User: The target is a DUF6922 domain-containing protein from Candidatus Shapirobacteria, and the binder is an antibody Fv. How does the starting design sit?

Target: MGLPKFFQSCFPSYDLTRLNIKKDKNLIVTQILNFGTEKEIEWLGKNYSQEEIEEVVRFPISGMWMKSVLLYWLNIFGIKISQNNLGKAIINLNSI

Starting design: VH: QVQLQQSGPELEKPGASVKISCKASGYPIFVYFANWVKQSHGKSLEWIGLINTNNGGTSYNQKFRGKATLTVDKSSSTAYMDLLSLTSEDSAVYFCARDFGPSSNFMYWGSGTPVTVSS VL: DIELTQSPAIMSASPGEKVTMTCSASSSTDIIHWYQQKSGTSPKRWIYDTSMLDSGVPGRFSGSGSGNSYSLTISSVEAEDDATYYCQQGSSSLLTFGSGTKVEIK

The predicted pose of the binder on its target:
């Protein structure tokens, strides 16, 4: 099942019609937590449990996170991760 | 939709305490920072503090430490602020507000709870 | 502790005029937010992250600035813009608001 069209700003390099809520959970949650407005975050809560969202934050996808955003979500969920895992998760503009 | 419903106006005597509530409704993700803001004379805005609605962790403006106590009842999605040892300087409108994202801005505001302290 | 000084405190404008107000920070900030408050109501988020218009905010509004100096501009004021505008910073754990700019439309 695809995402509503208003999400396109959260997924600038993706075809929304090809994203699957079940299979692409980690990507969808990551992008909405990083770039979502209130509307997208509300949608996230309707479609995933808090536990599912917490797991995505606990095991953040490498290179996909803005540092301030990841720190925010770790703080509000009360999740601690190592400095090494934090560093691996942060967007690296020099990465190819 | 998303609403922050605050308890009604309070009229109290000096030295009393008051407990103000802020109930969140209309959104499925219930984890946020509930912020409290004082507005005196309808003009100046002062941030009082915040509470993490997931775990009850608090952060206070130093000016309000000992004056305000923030709590949360997670099961009812309600944040509370206790104001202690009221004086006339505590007469104000008190707002709750929801913090949105890491830039600490307030997307949603409650309607405000007027507190009047008179002898 | 970052103090925010808004200027002017009060201004009058006629419909169609361009209005600019400023928010000066005592120390450099990364981001400023703006709130509109009409008499007897709660503040409304108006501009966030310095320049992003909130949903439903007319395109005649804009925000700009960096460091110590930020501004809110209304390109052509309308009667409904009669309100007080507050800036706010959240660069540290201590959030602070400016003293407000009251815009009166005659």
């Amino acid at each position: 099942m695809g995402l509503p069209k208003f999400f396109q700003s959260c997924f600038p390099s993706y075809d929304l019609t090809r994203l699957n809520i079940k299979k692409d959970k980690n990507l969808i949650v990551t992008q909405i937590l990083n770039f979502g407005t209130e509307k997208e975050i509300e949608w996230l809560g309707k479609n995933y449990s808090q536990e599912e969202i917490e797991e995505v934050v606990r095991f953040p996808i490498s290179g996909m996170w803005m540092k301030s955003v990841l720190l925010y979500w770790l703080n509000i969920f009360g999740i601690k991760i190592s400095q090494n895992n934090l560093g691996k998760a942060i967007i690296n503009l020099n990465s190819i | 939709q998303v609403q922050l419903q605050q308890s009604g106006p309070e009229l109290e005597k000096p030295g009393a305490s008051v407990k103000i509530s802020c109930k969140a409704s209309g959104y499925p993700i219930f984890v946020y920072f509930a912020n409290w803001v004082k507005q005196s004379h309808g003009k100046s805005l002062e941030w009082i503090g915040l509470i993490n609605t997931n775990n009850g962790g608090t952060s206070y403006n130093q000016k309000f430490r000992g004056k305000a106590t923030l709590t949360v009842d997670k099961s009812s999605s309600t944040a509370y602020m206790d104001l202690l040892s009221l004086t006339s300087e505590d007469s104000a409108v008190y707002f709750c507000a929801r913090d949105f994202g890491p830039s600490s801005n307030f997307m949603y505001w409650g309607s405000g709870t007027p507190v009047t302290v008179s002898s | 502790d970052i103090e925010l000084t808004q200027s002017p405190a009060i201004m009058s404008a006629s419909p169609g005029e361009k209005v600019t107000m400023t928010c000066s920070a005592s120390s450099s900030t990364d981001i400023i937010h703006w709130y509109q408050q009409k008499s007897g109501t709660s503040p409304k988020r108006w501009i966030y992250d310095t320049s992003m218009l909130d949903s439903g905010v007319p395109g005649r509004f804009s925000g700009s600035g960096s460091g110590n100096s930020y501004s809110l501009t209304i390109s052509s004021v309308e009667a409904e813009d009669d309100a007080t505008y507050y800036c706010q910073q959240g660069s540290s754990s201590l959030l602070t608001f400016g003293s407000g700019t009251k815009v009166e439309i005659k």

Advisor: All structures and binding effects here are computed, not measured. Numbering runs sequentially along the heavy chain (HC) and light chain (LC).

The HC loops meet a mostly helical surface. In CDR-H1, HC Y27 and P28 rest against target E42, while HC V31 and F33 cover target I76. In CDR-H2, HC N52 and N54 hydrogen-bond to the target backbone from N75 to F77. In CDR-H3, HC F100 lies on target T37, E38 and I41, and HC P102 on target S68, V69 and Y72.

User: What do HC Y32→A, F100→R and P102→V do?

Advisor: Predicted affinity decreases sharply. HC Y32 only grazed target I76, but HC F100 and P102 supplied nonpolar packing, which may suffer without their rings. The variant has no reliable pose to show this.

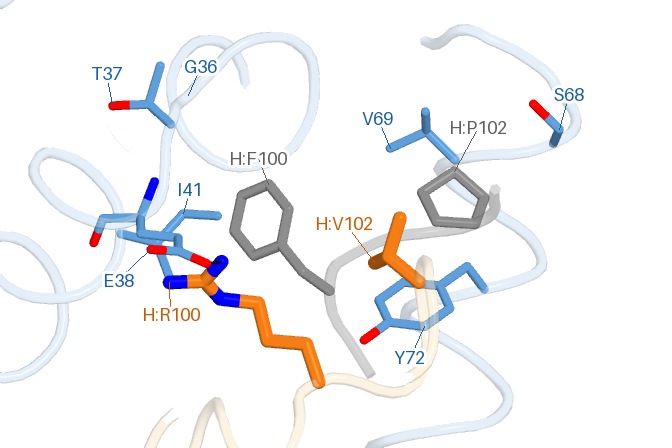
HC F100→R and P102→V near target I41 and Y72, with old side chains gray, new ones orange and target residues blue. Each close-up shows one of several predicted models, with close polar atoms joined by dashes; the discussion ignores those that don't recur across predictions.

User: And HC P28→T with V31→F?

Advisor: Predicted binding is improved, and this becomes the running best. Where proline packed, HC T28 hydrogen-bonds to target E42 through both side chain and backbone. HC F31 reaches further than valine into a hydrophobic patch of target I41, G45, I53, W73 and F77, and its backbone bonds to target Y72.

HC Y32 also gains a bond to target E42, and HC F30 gains packing on target Q50 and F77, though HC Y27, N52 and F100 lose some contact. Either change could drive the gain.

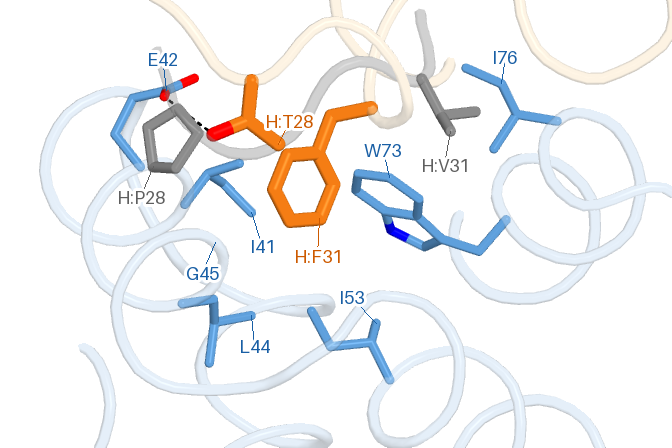
HC V31→F and P28→T with target I41, E42 and W73.

User: Building on that, what about HC F30→I, F31→L and Y108→D?

Advisor: The predicted effect is strongly negative, and the placement becomes uncertain. Both phenylalanines lay against target I53 and F77, which smaller aliphatic groups may cover less well. Aspartate could also repel target E38, which HC Y108 brushed.

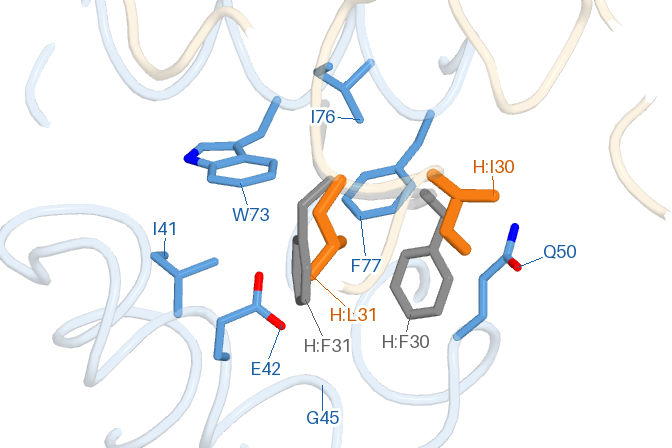
HC F31→L and F30→I with target I41, Q50 and F77.

User: How do HC N52→F and N54→S fare?

Advisor: The calculation heavily disfavors them and settles on no clear pose. HC N52 bonded to the backbone of target N75 and I76, and HC N54 to target Q50 and the I76 backbone. Phenylalanine cannot make such side-chain bonds, and serine may be too short.

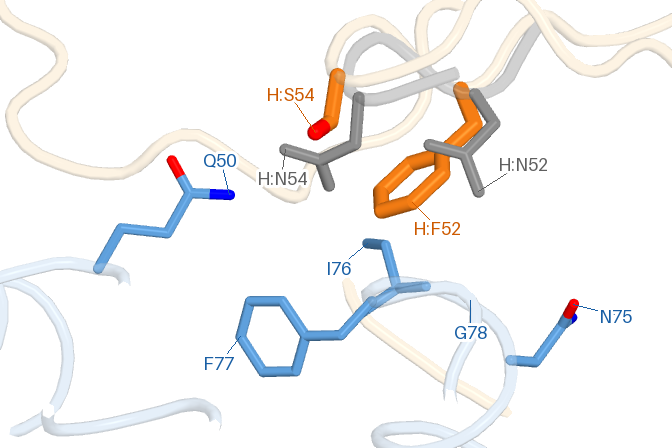
HC N54→S and N52→F near target Q50 and I76, overlaid on the earlier pose.

User: What about HC Y32→N and N55→R?

Advisor: Predicted binding is greatly reduced. Asparagine may not reach target E42 as tyrosine did, while HC N55 scarcely met target G78. With no dependable pose, the cause stays open.

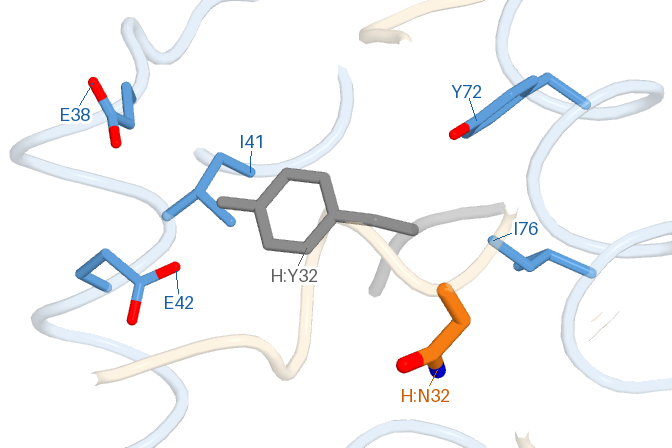
HC Y32→N near target E42, overlaid on the earlier pose.

User: And HC F33→V with G101→R?

Advisor: This pair is predicted to be highly deleterious, leaving the pose unresolved. Valine offers less surface than HC F33 laid on target Y72 and I76. A long, charged arginine may also fit poorly where HC G101 bonded to target Y72 through its backbone.

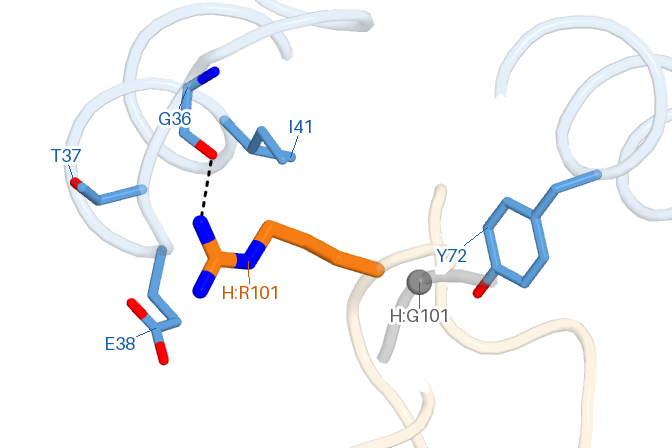
HC G101→R with target E38, I41 and Y72.

User: What happens with HC F31→R and Y108→F?

Advisor: Predicted affinity decreases. HC R31 gives up the phenylalanine's packing and only skims target Q50 and I76, suggesting that charge suits the hydrophobic patch poorly. HC T28 also loses its bonds to target E42. HC F108 now packs against target E38 and HC F30 reaches target I41 and L44, apparently without compensating.

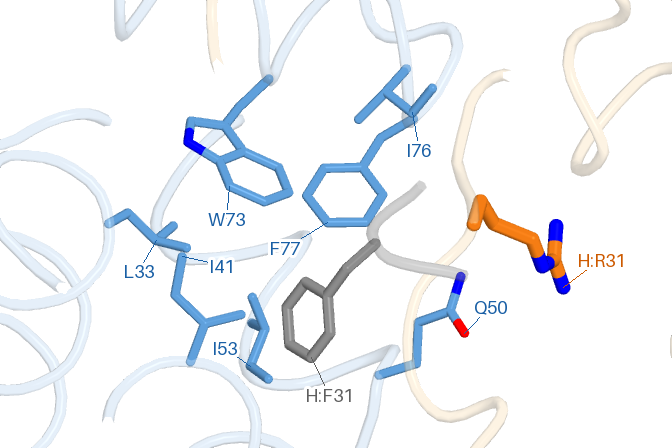
HC F31→R with target Q50, W73 and I76.

User: How about HC G101→Y and P102→K?

Advisor: The predicted effect is very negative, with no trustworthy pose. Tyrosine may crowd the glycine's close approach to target Y72, while lysine puts a flexible, charged chain where proline sat on target S68, V69 and Y72.

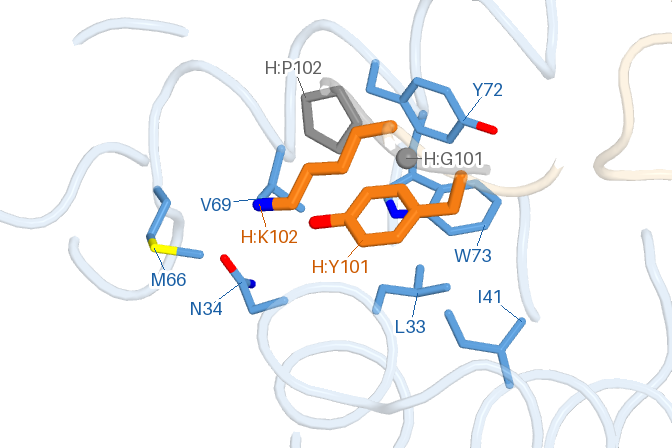
HC G101→Y and P102→K with target V69, Y72 and W73.

User: And HC N52→F, G57→R and P102→L?

Advisor: Predicted binding is much reduced, and no firm placement emerges. HC G57 had no stable contact to lose. Likelier causes are removing the amide that bonded to target N75 and I76, or loosening the loop beside target V69, since leucine lacks proline's rigidity.

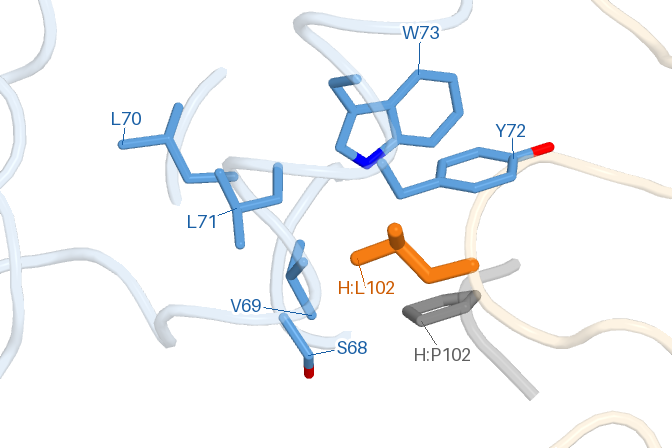
HC P102→L near target S68, V69 and Y72, overlaid on the earlier pose.

User: What do HC Y32→R, D99→G and P102→K give?

Advisor: They are strongly disfavored by the calculation. Arginine could in principle pair with target E42 in place of the tyrosine, but no convincing pose forms. HC D99 hardly touched target Y72, though adding glycine while removing proline may leave CDR-H3 too flexible.

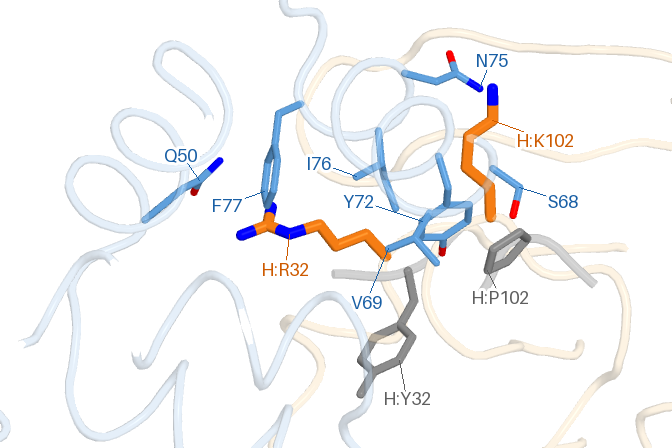
HC Y32→R and P102→K near target Y72 and I76, overlaid on the earlier pose.

User: What about HC F31→Y with Y32→V?

Advisor: Predicted affinity decreases steeply, and the pose is in doubt. Tyrosine keeps the ring but may push a hydroxyl into the nonpolar patch around target W73. Valine has no side-chain group to bond with target E42.

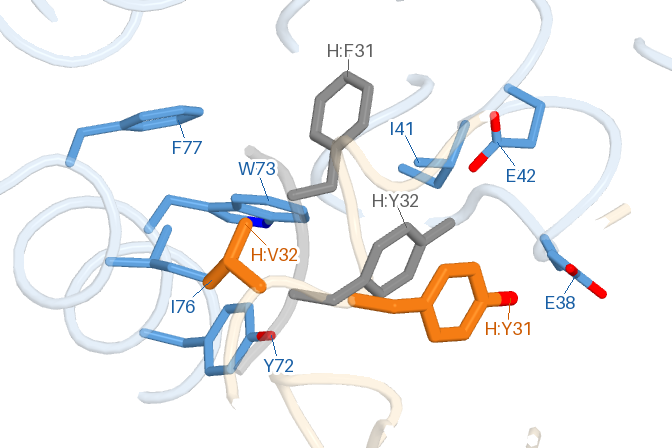
HC F31→Y and Y32→V near target E42 and W73, overlaid on the earlier pose.

User: And HC T28→Y with Y32→M?

Advisor: These are predicted to be severely deleterious. Both original hydroxyls bonded to target E42. Methionine has none, and tyrosine holds its own much further out than threonine, but no reliable structure confirms this explanation.

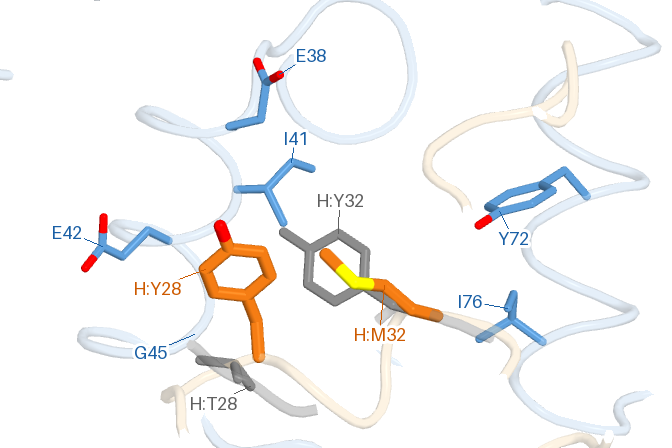
HC T28→Y and Y32→M with target E42 and G45.

User: How do HC F31→L, F33→W and P102→A do?

Advisor: Predicted binding is markedly reduced, without a well-defined pose. All three stay nonpolar, so shape may matter: leucine could underfill the patch at target W73, tryptophan crowd target I76, and alanine cover less of target V69.

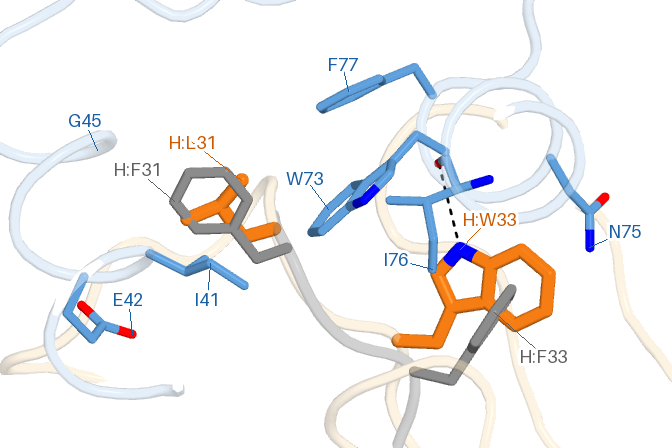
HC F31→L and F33→W with target W73, I76 and F77.

User: What about HC T28→F and F100→V?

Advisor: The calculation strongly disfavors the pair and cannot place it confidently. Phenylalanine removes the hydroxyl that bonded to target E42, and valine probably falls short of target I41 and W73, where HC F100 rested.

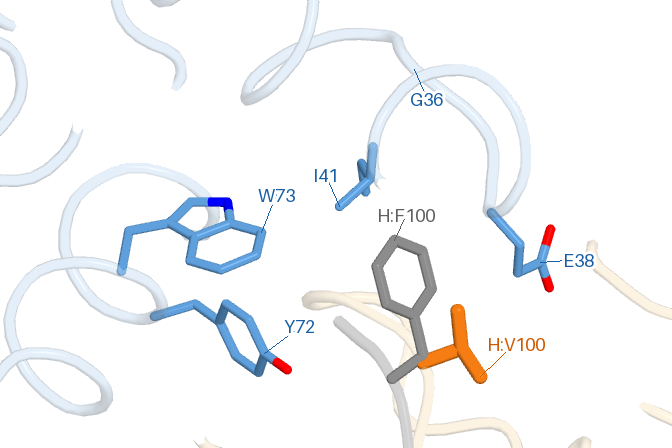
HC F100→V with target I41 and W73.

User: And HC Y27→R, F30→Y and Y32→V?

Advisor: The predicted effect is strongly negative. HC R27 forms salt bridges with target E38 and E42, where tyrosine barely reached E42, but HC R98 loses its own bridge to E38. HC Y30 shifts from target Q50, I53 and F77 to target E42 and G45, and the side chains at HC 28 and 32 no longer bond to E42. The new charge pairs seem not to repay these losses.

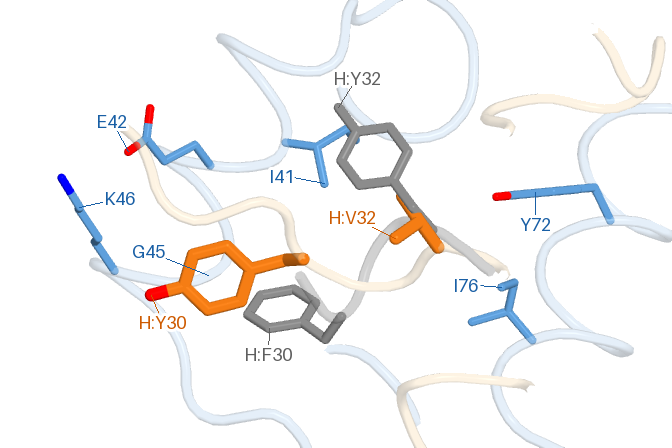
HC F30→Y and Y32→V near target E42 and G45, with the old binder overlaid on the new pose.

User: What happens with HC G57→R, G101→P and S104→L?

Advisor: Predicted affinity increases greatly, making this the running best. HC P101 trades glycine's backbone bond for packing on target Y72 and W73. Unlike arginine or tyrosine, proline is compact and may stiffen the loop. HC L104 just brushes target Y72, where serine had no steady contact, and HC R57, like the glycine, makes none.

HC D99 now bonds to and packs on target Y72, and HC N52 regains packing on target I76. HC P102 leaves Y72, and HC Y32 loses its bond to target E42, so that bond appears dispensable. The contacts point toward the proline, but no round isolates it.

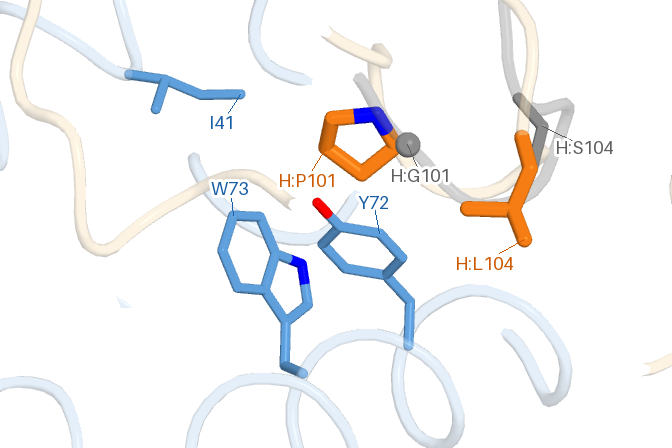
HC G101→P and S104→L with target I41, Y72 and W73.

User: From there, what about HC N52→F, N54→S and F100→Q?

Advisor: Predicted binding is drastically reduced, with no credible pose. The CDR-H2 pair again removes the amides that bonded to target Q50, N75 and I76, and polar glutamine replaces the ring lying on target T37, E38 and I41.

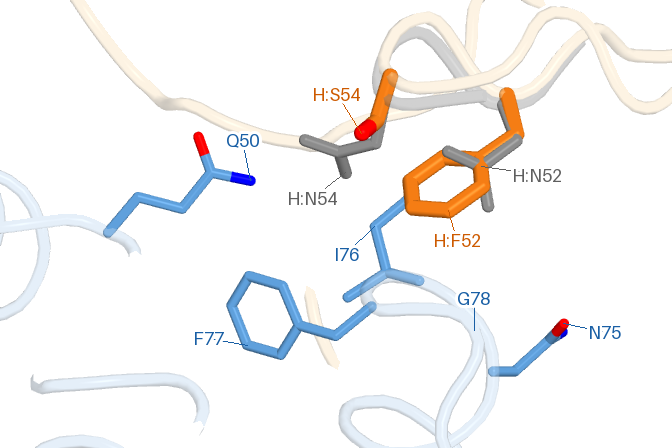
HC N52→F and N54→S near target Q50, N75 and I76, overlaid on the earlier pose.

User: Which design is best overall, and what does this target want?

Advisor: The best carries HC P28→T, V31→F, G57→R, G101→P and S104→L, with the LC unchanged. Its modelled interface is confident, and its predicted binding is greatly improved over the start.

Final design: VH: QVQLQQSGPELEKPGASVKISCKASGYTIFFYFANWVKQSHGKSLEWIGLINTNNGRTSYNQKFRGKATLTVDKSSSTAYMDLLSLTSEDSAVYFCARDFPPSLNFMYWGSGTPVTVSS VL: DIELTQSPAIMSASPGEKVTMTCSASSSTDIIHWYQQKSGTSPKRWIYDTSMLDSGVPGRFSGSGSGNSYSLTISSVEAEDDATYYCQQGSSSLLTFGSGTKVEIK

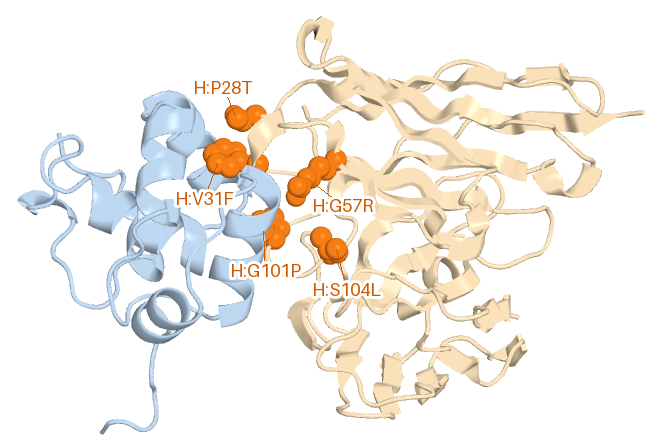
The final complex, with the target pale blue, the binder pale orange and side chains that differ from the start as orange spheres.

The predictions favor an aromatic center: HC F31 in the patch formed by target I41, L44, I53, W73 and F77, flanked by HC F30, F33 and F100. They favor compact prolines at HC 101, against target Y72 and W73, and HC 102, against target S68 and V69.

Around this, they favor well-placed polar groups: HC T28 for target E42, HC R98 and Y108 for target E38, HC D99 for target Y72, and HC N52 and N54 for target Q50 and the N75–I76 backbone.

Changes always came in groups, so single-position lessons are inferences. Still, the predictions argue against shrinking the phenylalanines or making them polar, putting long side chains at HC 101, and replacing HC Y32, P102 or the two asparagines.